Client: The target is phosphoenolpyruvate--glycerone phosphotransferase from Bacillota, possibly just one domain: MVGIVIVSHSNKISEGVVDMCREMAGKEQKIISAGGLDDYSLGTDAVKIANAIENADSGDGVLVFADLGSAILSTEMAIDILKDSSKDIRVEIADAPIVEGAIAGSIEAYIGGNLESCLTKAEEVKIFSKLNK

The starting design is a 75-residue minibinder: MTERERRRDELVARARAEADALMEEYGVSDESVRRILDRFLDRLRDFLERQPDADPEQVVRDKLGDFESLVERLQ

Structure prediction before any mutation:
Amino acid sequence: MVGIVIVSHSNKISEGVVDMCREMAGKEQKIISAGGLDDYSLGTDAVKIANAIENADSGDGVLVFADLGSAILSTEMAIDILKDSSKDIRVEIADAPIVEGAIAGSIEAYIGGNLESCLTKAEEVKIFSKLNK
Amino acid sequence: MTERERRRDELVARARAEADALMEEYGVSDESVRRILDRFLDRLRDFLERQPDADPEQVVRDKLGDFESLVERLQ
Repeated sequence: MVGIVIVSHSNKISEGVVDMCREMAGKEQKIISAGGLDDYSLGTDAVKIANAIENADSGDGVLVFADLGSAILSTEMAIDILKDSSKDIRVEIADAPIVEGAIAGSIEAYIGGNLESCLTKAEEVKIFSKLNK
Repeated sequence: MTERERRRDELVARARAEADALMEEYGVSDESVRRILDRFLDRLRDFLERQPDADPEQVVRDKLGDFESLVERLQ
């Protein structure tokens, strides 16, 4: 099953997105919050993200979502850390709104989609306008 | 070159100097960590170029914190 990691500068945001995804998925799905520096500090931590990716992987790859563009910088450092540690984990970062993308990606993962199909489903949410425009 | 581009380049150069100092302080000299730093700084420059609304000093400070966390773990 494809693992999901949610990155945000706020652990409250990333934990909230995980909670929303769990409404759609079973408890066995690996959806991990990797937001904040600690429980009460804003920021990102590339080592925390790398650990979350490793813990989310079950051999089918990991799809990562981020709230702000600067969280992408921390996620890319985390991926580099894993590569230099010889971890053979396939990682993709979804270019998608964090909430809608994570829900769509989590649903696809839950029904047995592979990393490519999870990424595709997550990124397709960019097409839909909330204001019907 | 604009003043904004000059300031961005200066911030990235300072970030490299601070990261180098962190590596020396913690006694970390691994080539793999050097490669991570090099990729990180290239991506940081590209991010600051593409995101004119971001506070470049805040972004640099926050992302140096990411690198320090890595170096500290390797000590």

Where do they meet?

Consultant: Binder helices 2 and 3 lie across a mostly helical site. Target V47, L73, M77 and I81 offer nonpolar surface, T44, S70 and S74 offer hydroxyls, and D45, E76, D80 and D84 are acidic. Every structure and outcome here is predicted, with no binding measurements involved. Each variant is compared with its parent, the best design so far.

Client: Would you expect D to N at position 66 with R to Y at position 73, both in helix 3, to destabilise the complex?

Consultant: Yes, likely so, and the parent stays. Binder D66 hydrogen-bonds to target T44, S74 and the backbone of D45 and A46, whereas N66 merely rests against D45. Binder Y73 keeps the arginine's contact with target V47 and adds I81 and a hydrogen bond to E54, apparently too little compensation.

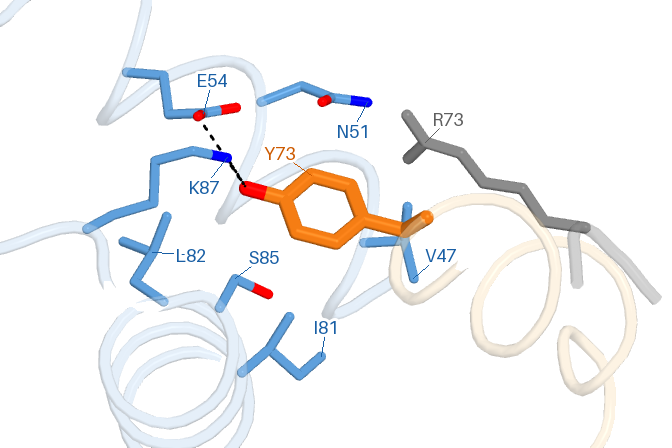
R to Y at position 73 near target V47, E54 and I81, with the old side chain gray, the new orange and target residues blue. Dashes in these pictures mark polar contacts in a single prediction; only those that persist from model to model count as bonds in the text.

Client: How does S to R at position 32 with D to A at position 66 stack up against the parent?

Consultant: Far behind in predicted binding, with no reliable placement on the target. Binder S32, in helix 2, only grazes target D84. Alanine cannot make D66's side-chain hydrogen bonds, a plausible cause, though neither mutation is isolated.

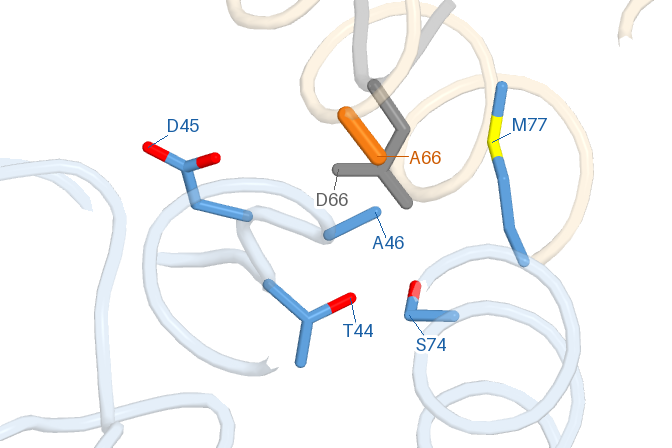
D to A at position 66, with target T44, D45, A46 and S74.

Client: Is R to L at position 43 with L to F at position 44, in helix 2, affinity-enhancing, affinity-reducing or neutral?

Consultant: Strongly affinity-reducing in the prediction, and the binding pose is uncertain. Binder R43 forms salt bridges with target E76 and D80, which leucine cannot supply. Binder L44 hardly reaches target L73, so losing the charge seems the likelier problem.

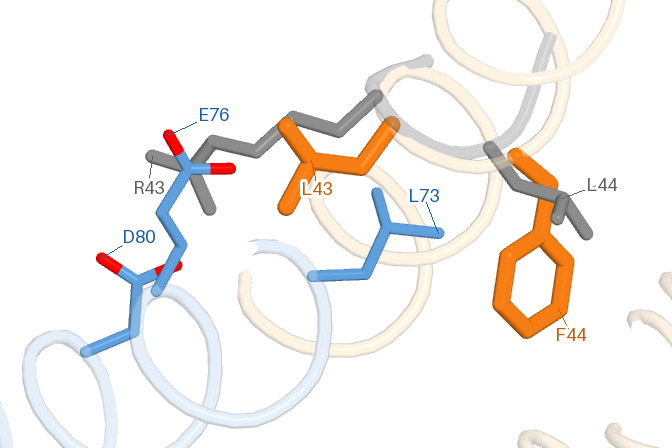
R to L at position 43 and L to F at 44, overlaid on the parent's pose by target L73, E76 and D80.

Client: Would I to L at position 36 destabilise the complex?

Consultant: Yes, it likely does. Binder I36, in helix 2, nestles against target D80, I81 and D84. Leucine is the same size but branches farther from the backbone, so shape may matter, although the variant's pose is too doubtful to show how.

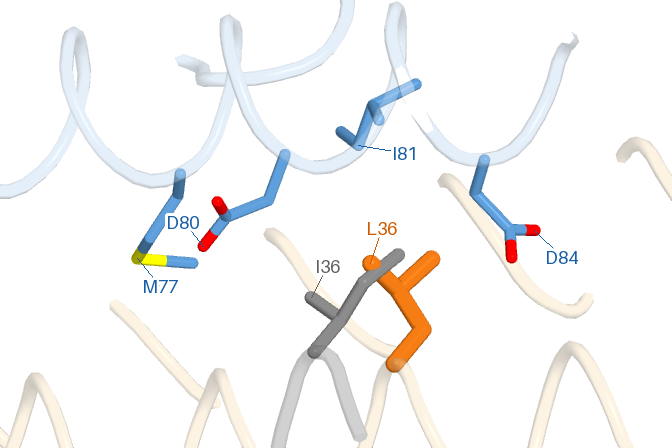
I to L at position 36, with target M77, D80, I81 and D84.

Client: Where does F to I at position 40 with D to Y at position 66 stand?

Consultant: Far behind the parent in modelled binding, without a dependable pose. Binder F40, in helix 2, lies against target M77. The variant removes that ring and puts a bulky one in D66's polar niche, and either could contribute.

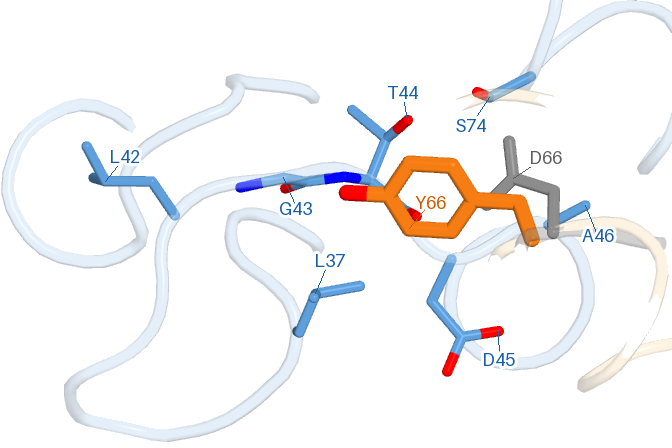
D to Y at position 66, overlaid on the parent's pose by target T44, D45, A46 and S74.

Client: How would you classify L to Y at position 70?

Consultant: As affinity-enhancing in the prediction, so it becomes the parent. Binder L70, in helix 3, reaches only target I81, while tyrosine spans V47, M77 and I81. Its broad ring probably covers this nonpolar patch better. Binder I36 also trades target I81 for M77.

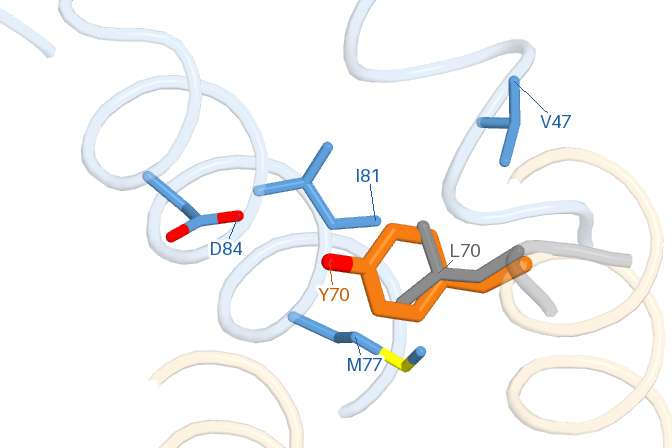
L to Y at position 70, with target V47, M77 and I81.

Client: Would you expect R to Q at position 43 with L to M at position 44 to destabilise the complex?

Consultant: Yes, likely by a lot. Binder Q43 still touches target E76, but the salt bridges to E76 and D80 disappear. Binder M44, like the leucine, only skims target L73. This suggests the acidic pair wants a positive charge, beyond simple polarity.

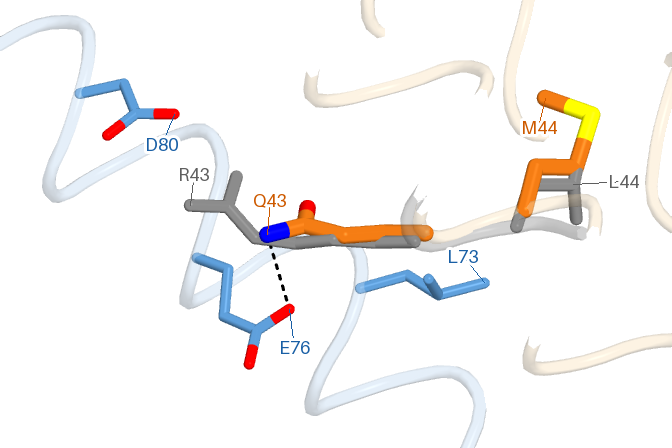
R to Q at position 43 and L to M at 44, with target L73, E76 and D80.

Client: With Y70 in place, how does D to N at position 66 with R to Y at position 73 compare?

Consultant: It falls far behind in predicted binding. Binder Y73 keeps target V47 but loses the salt bridge R73 makes with D45 in this parent. Binder N66, like the aspartate, hydrogen-bonds around target T44, A46 and S74, and it removes a like-charge pairing with D45. The contacts don't explain so large a drop.

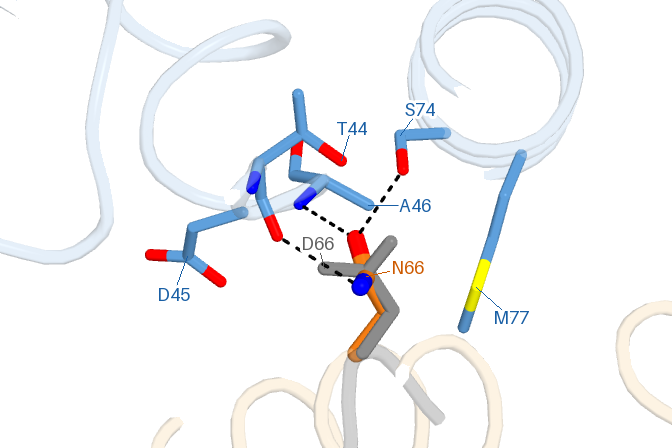
D to N at position 66, with target T44, D45, A46 and S74.

Client: Which class does F to A at position 40 fall into?

Consultant: Affinity-enhancing, by prediction, and it is carried forward. Binder F40 touches target L73 and M77, and alanine retains only M77. Elsewhere, binder I36 regains target I81, binder D62 hydrogen-bonds to target H9, and binder K63 moves from target T44 and S70 to the backbone of L73. Removing the ring may let the helices settle more comfortably.

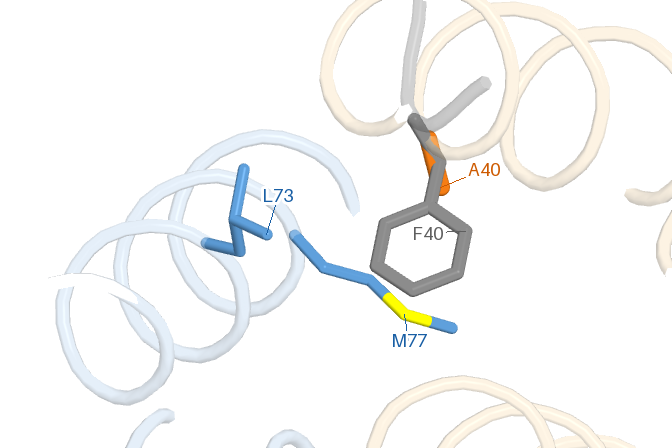
F to A at position 40, with target L73 and M77.

Client: Would D to Y at position 66 on its own destabilise the complex?

Consultant: Yes, likely severely, and no trustworthy pose emerges. The parent's D66 hydrogen-bonds to target S74 and the A46 backbone. Tyrosine is probably too large for that niche, and those bonds appear to be worth the closeness to negatively charged target D45.

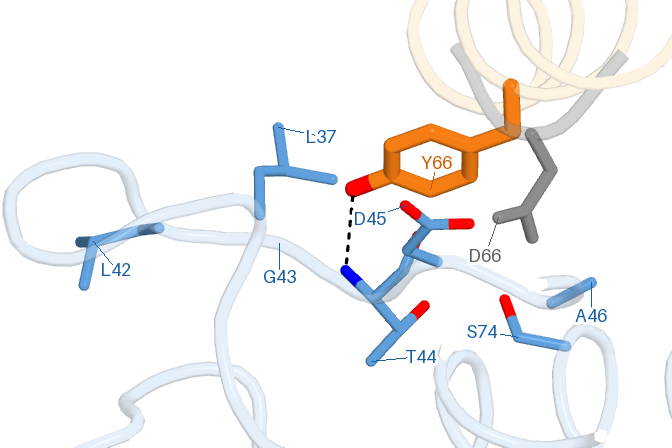
D to Y at position 66, with target T44, D45, A46 and S74.

Client: How does R to L at position 35 with L to F at position 44 stack up?

Consultant: Behind the parent in computed binding. Binder R35, in helix 2, forms a salt bridge with target D84, while leucine finds no lasting partner. Binder F44 brushes target L73 as lightly as leucine does. The lost charge pair may be responsible, despite a new one between binder R73 and target D38.

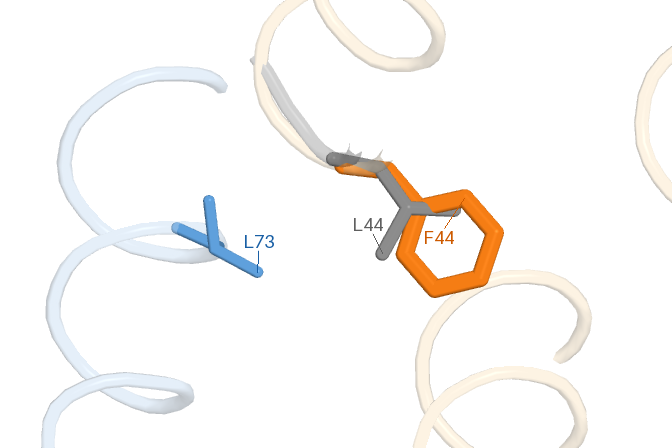
L to F at position 44, with target L73.

Client: How would you class F to Y at position 47, in helix 2?

Consultant: As neutral in predicted affinity, so the parent stays. Either ring lies against target G69 and L73, and the added hydroxyl finds no partner.

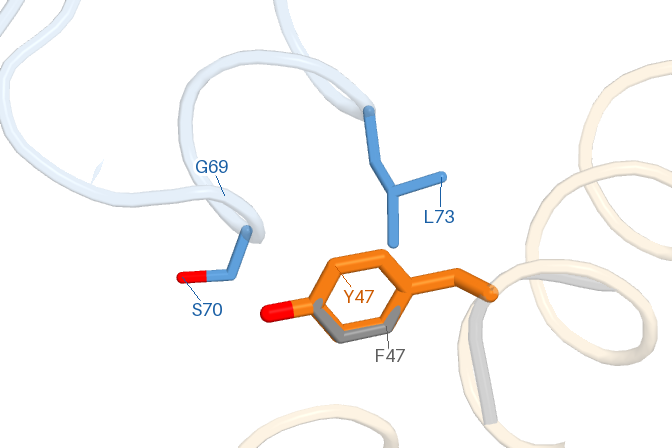
F to Y at position 47, with target G69, S70 and L73.

Client: Would L to I at position 37 with R to A at position 73 destabilise the complex?

Consultant: No, it is likely stabilised, and this becomes the parent. Binder residue 37, in helix 2, goes from grazing target M77 to no persistent contact. Binder A73 keeps target V47 but gives up the D45 salt bridge, while binder D66 closes against target A46. The contacts don't readily explain the gain, and neither mutation can take sole credit.

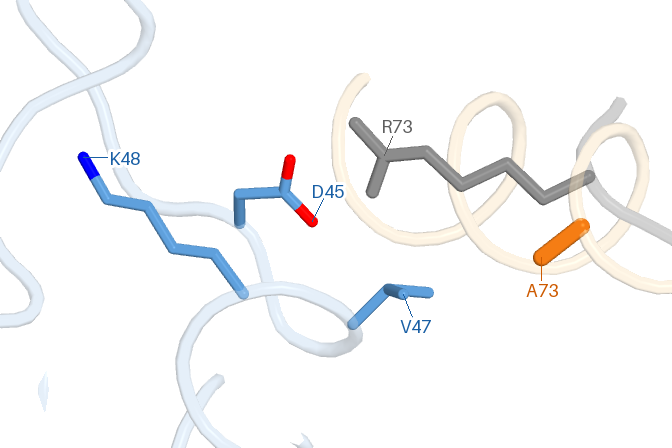
R to A at position 73, with target D45, V47 and K48.

Client: How does F to Y at position 47 fare against this parent?

Consultant: Roughly level in predicted binding, so F47 stays. Both rings again cover target G69 and L73, suggesting that the flat aromatic face is what counts.

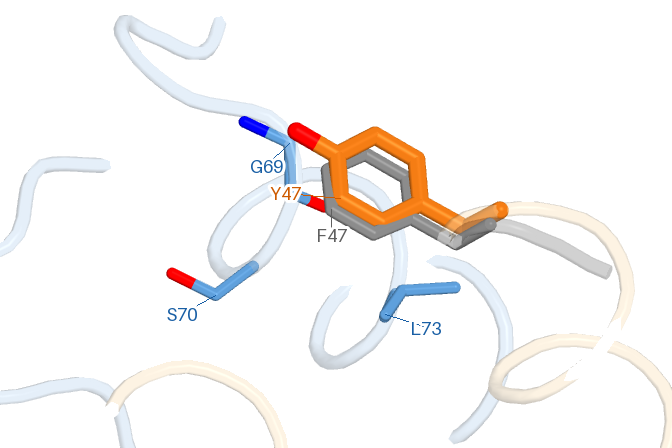
F to Y at position 47, beside target G69, S70 and L73.

Client: Is A to V at position 40 affinity-enhancing, affinity-reducing or neutral?

Consultant: It is predicted to be affinity-reducing. Valine presses on target M77, which the parent's alanine only skims, but binder I36 loses target M77 and I81. Since alanine also beats phenylalanine, extra bulk here probably interferes with how the neighbours fit.

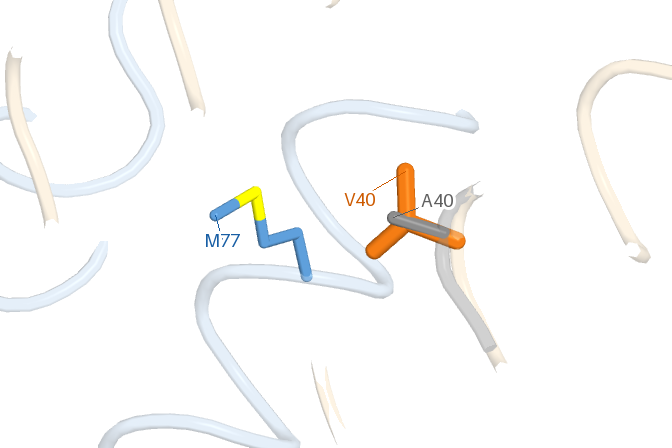
A to V at position 40, with target M77.

Client: Would L to I at position 44 with A to K at position 73 destabilise the complex?

Consultant: Yes, that is likely. Binder I44 stays as marginal to target L73 as leucine, while binder K73 keeps target V47 and restores a salt bridge to D45. The contacts don't explain the loss. An exposed salt bridge may be worth little, or branched isoleucine may suit the helix poorly.

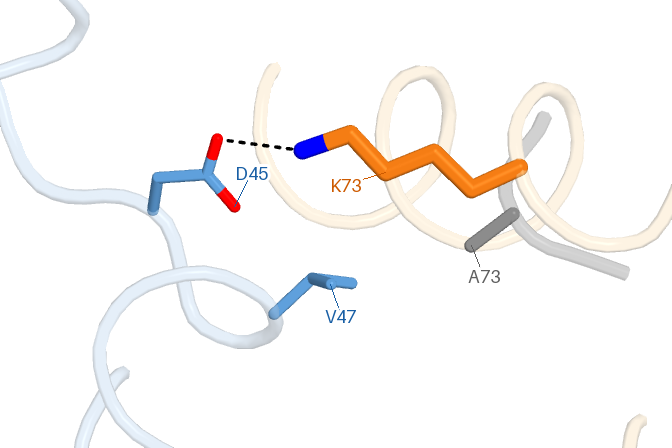
A to K at position 73, with target D45 and V47.

Client: Where does F to Y at position 47 with D to K at position 66 stand?

Consultant: Far behind in modelled binding, with an unreliable pose. Binder Y47 alone is neutral, which points to the lysine. It might seem suited to target D45, but it cannot accept hydrogen bonds from target S74 and the A46 backbone as aspartate can.

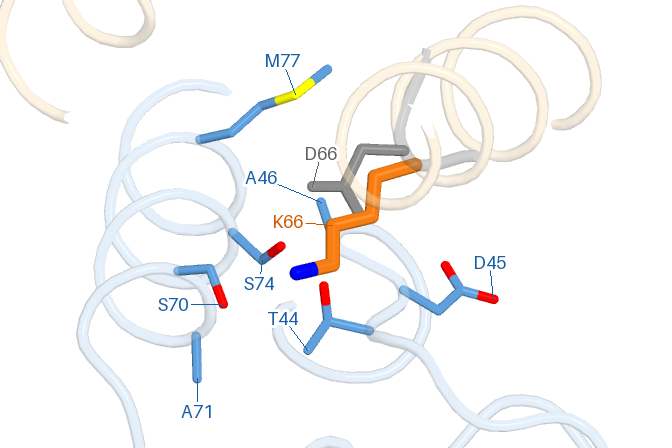
D to K at position 66, overlaid on the parent's pose by target D45, A46 and S74.

Client: How would you classify K to I at position 63 with F to V at position 67, in helix 3?

Consultant: As affinity-enhancing in the prediction, and both are carried forward. Binder K63 hydrogen-bonds to the backbone of target L73, whereas isoleucine makes nonpolar contact with that leucine. Binder V67 largely gives up the phenylalanine's hold on target M77, and binder D62 gains a hydrogen bond to target S70. Removing a charge beside L73 may help, as may trimming bulk, but the effects aren't separable.

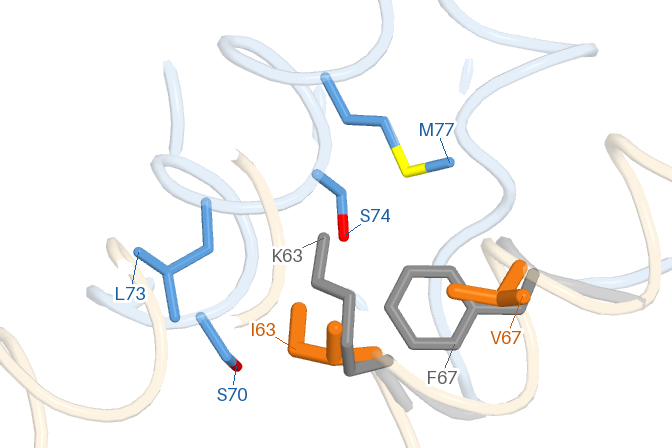
K to I at position 63 and F to V at 67, with target L73 and M77.

Client: Would I to V at position 63 with A to S at position 73 destabilise the complex?

Consultant: No, stability likely stays about the same, and the parent is kept. Binder V63 still meets target L73, and binder S73 still meets target V47, so these modest changes seem to preserve the fit.

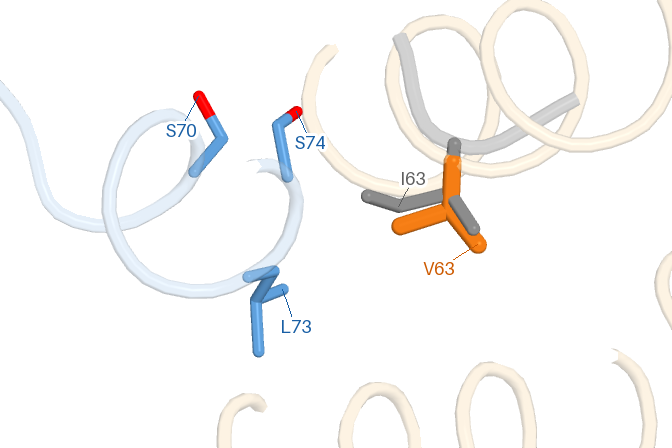
I to V at position 63, with target S70, L73 and S74.

Client: Which design is best overall?

Consultant: The one carrying I37, A40, I63, V67, Y70 and A73, with a confidently modelled interface and far better predicted binding than the start: MTERERRRDELVARARAEADALMEEYGVSDESVRRIIDRALDRLRDFLERQPDADPEQVVRDILGDVESYVEALQ

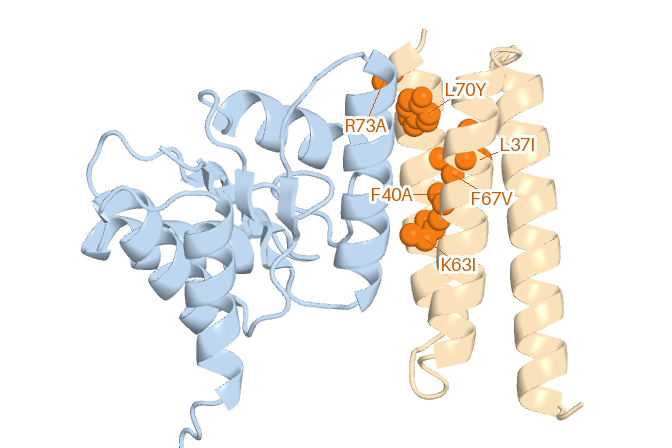
The final complex, with the target pale blue, the binder pale orange and side chains that differ from the start as orange spheres.

Client: What does this target want from a binder?

Consultant: The predictions favor a well-fitted nonpolar centre with specific polar anchors. On the binder, that means aspartate at 66 for target S74 and the A46 backbone, and arginine at 43 for target E76 and D80. In the final model, binder R39 also pairs with target D80, and binder D62 hydrogen-bonds to target H9 and S70.

For the centre, they favor binder Y70 over target M77 and I81, isoleucine at 36 beside it, phenylalanine or tyrosine at 47 over target G69 and L73, and isoleucine or valine at 63 against target L73. Alanine suits binder position 40. Small residues at 67 and 73 also do well, though only tested alongside other mutations.

They argue against replacing binder D66, removing the charge at 43, putting leucine at 36 or adding bulk at 40. Extra contact alone is no guarantee of better predicted binding.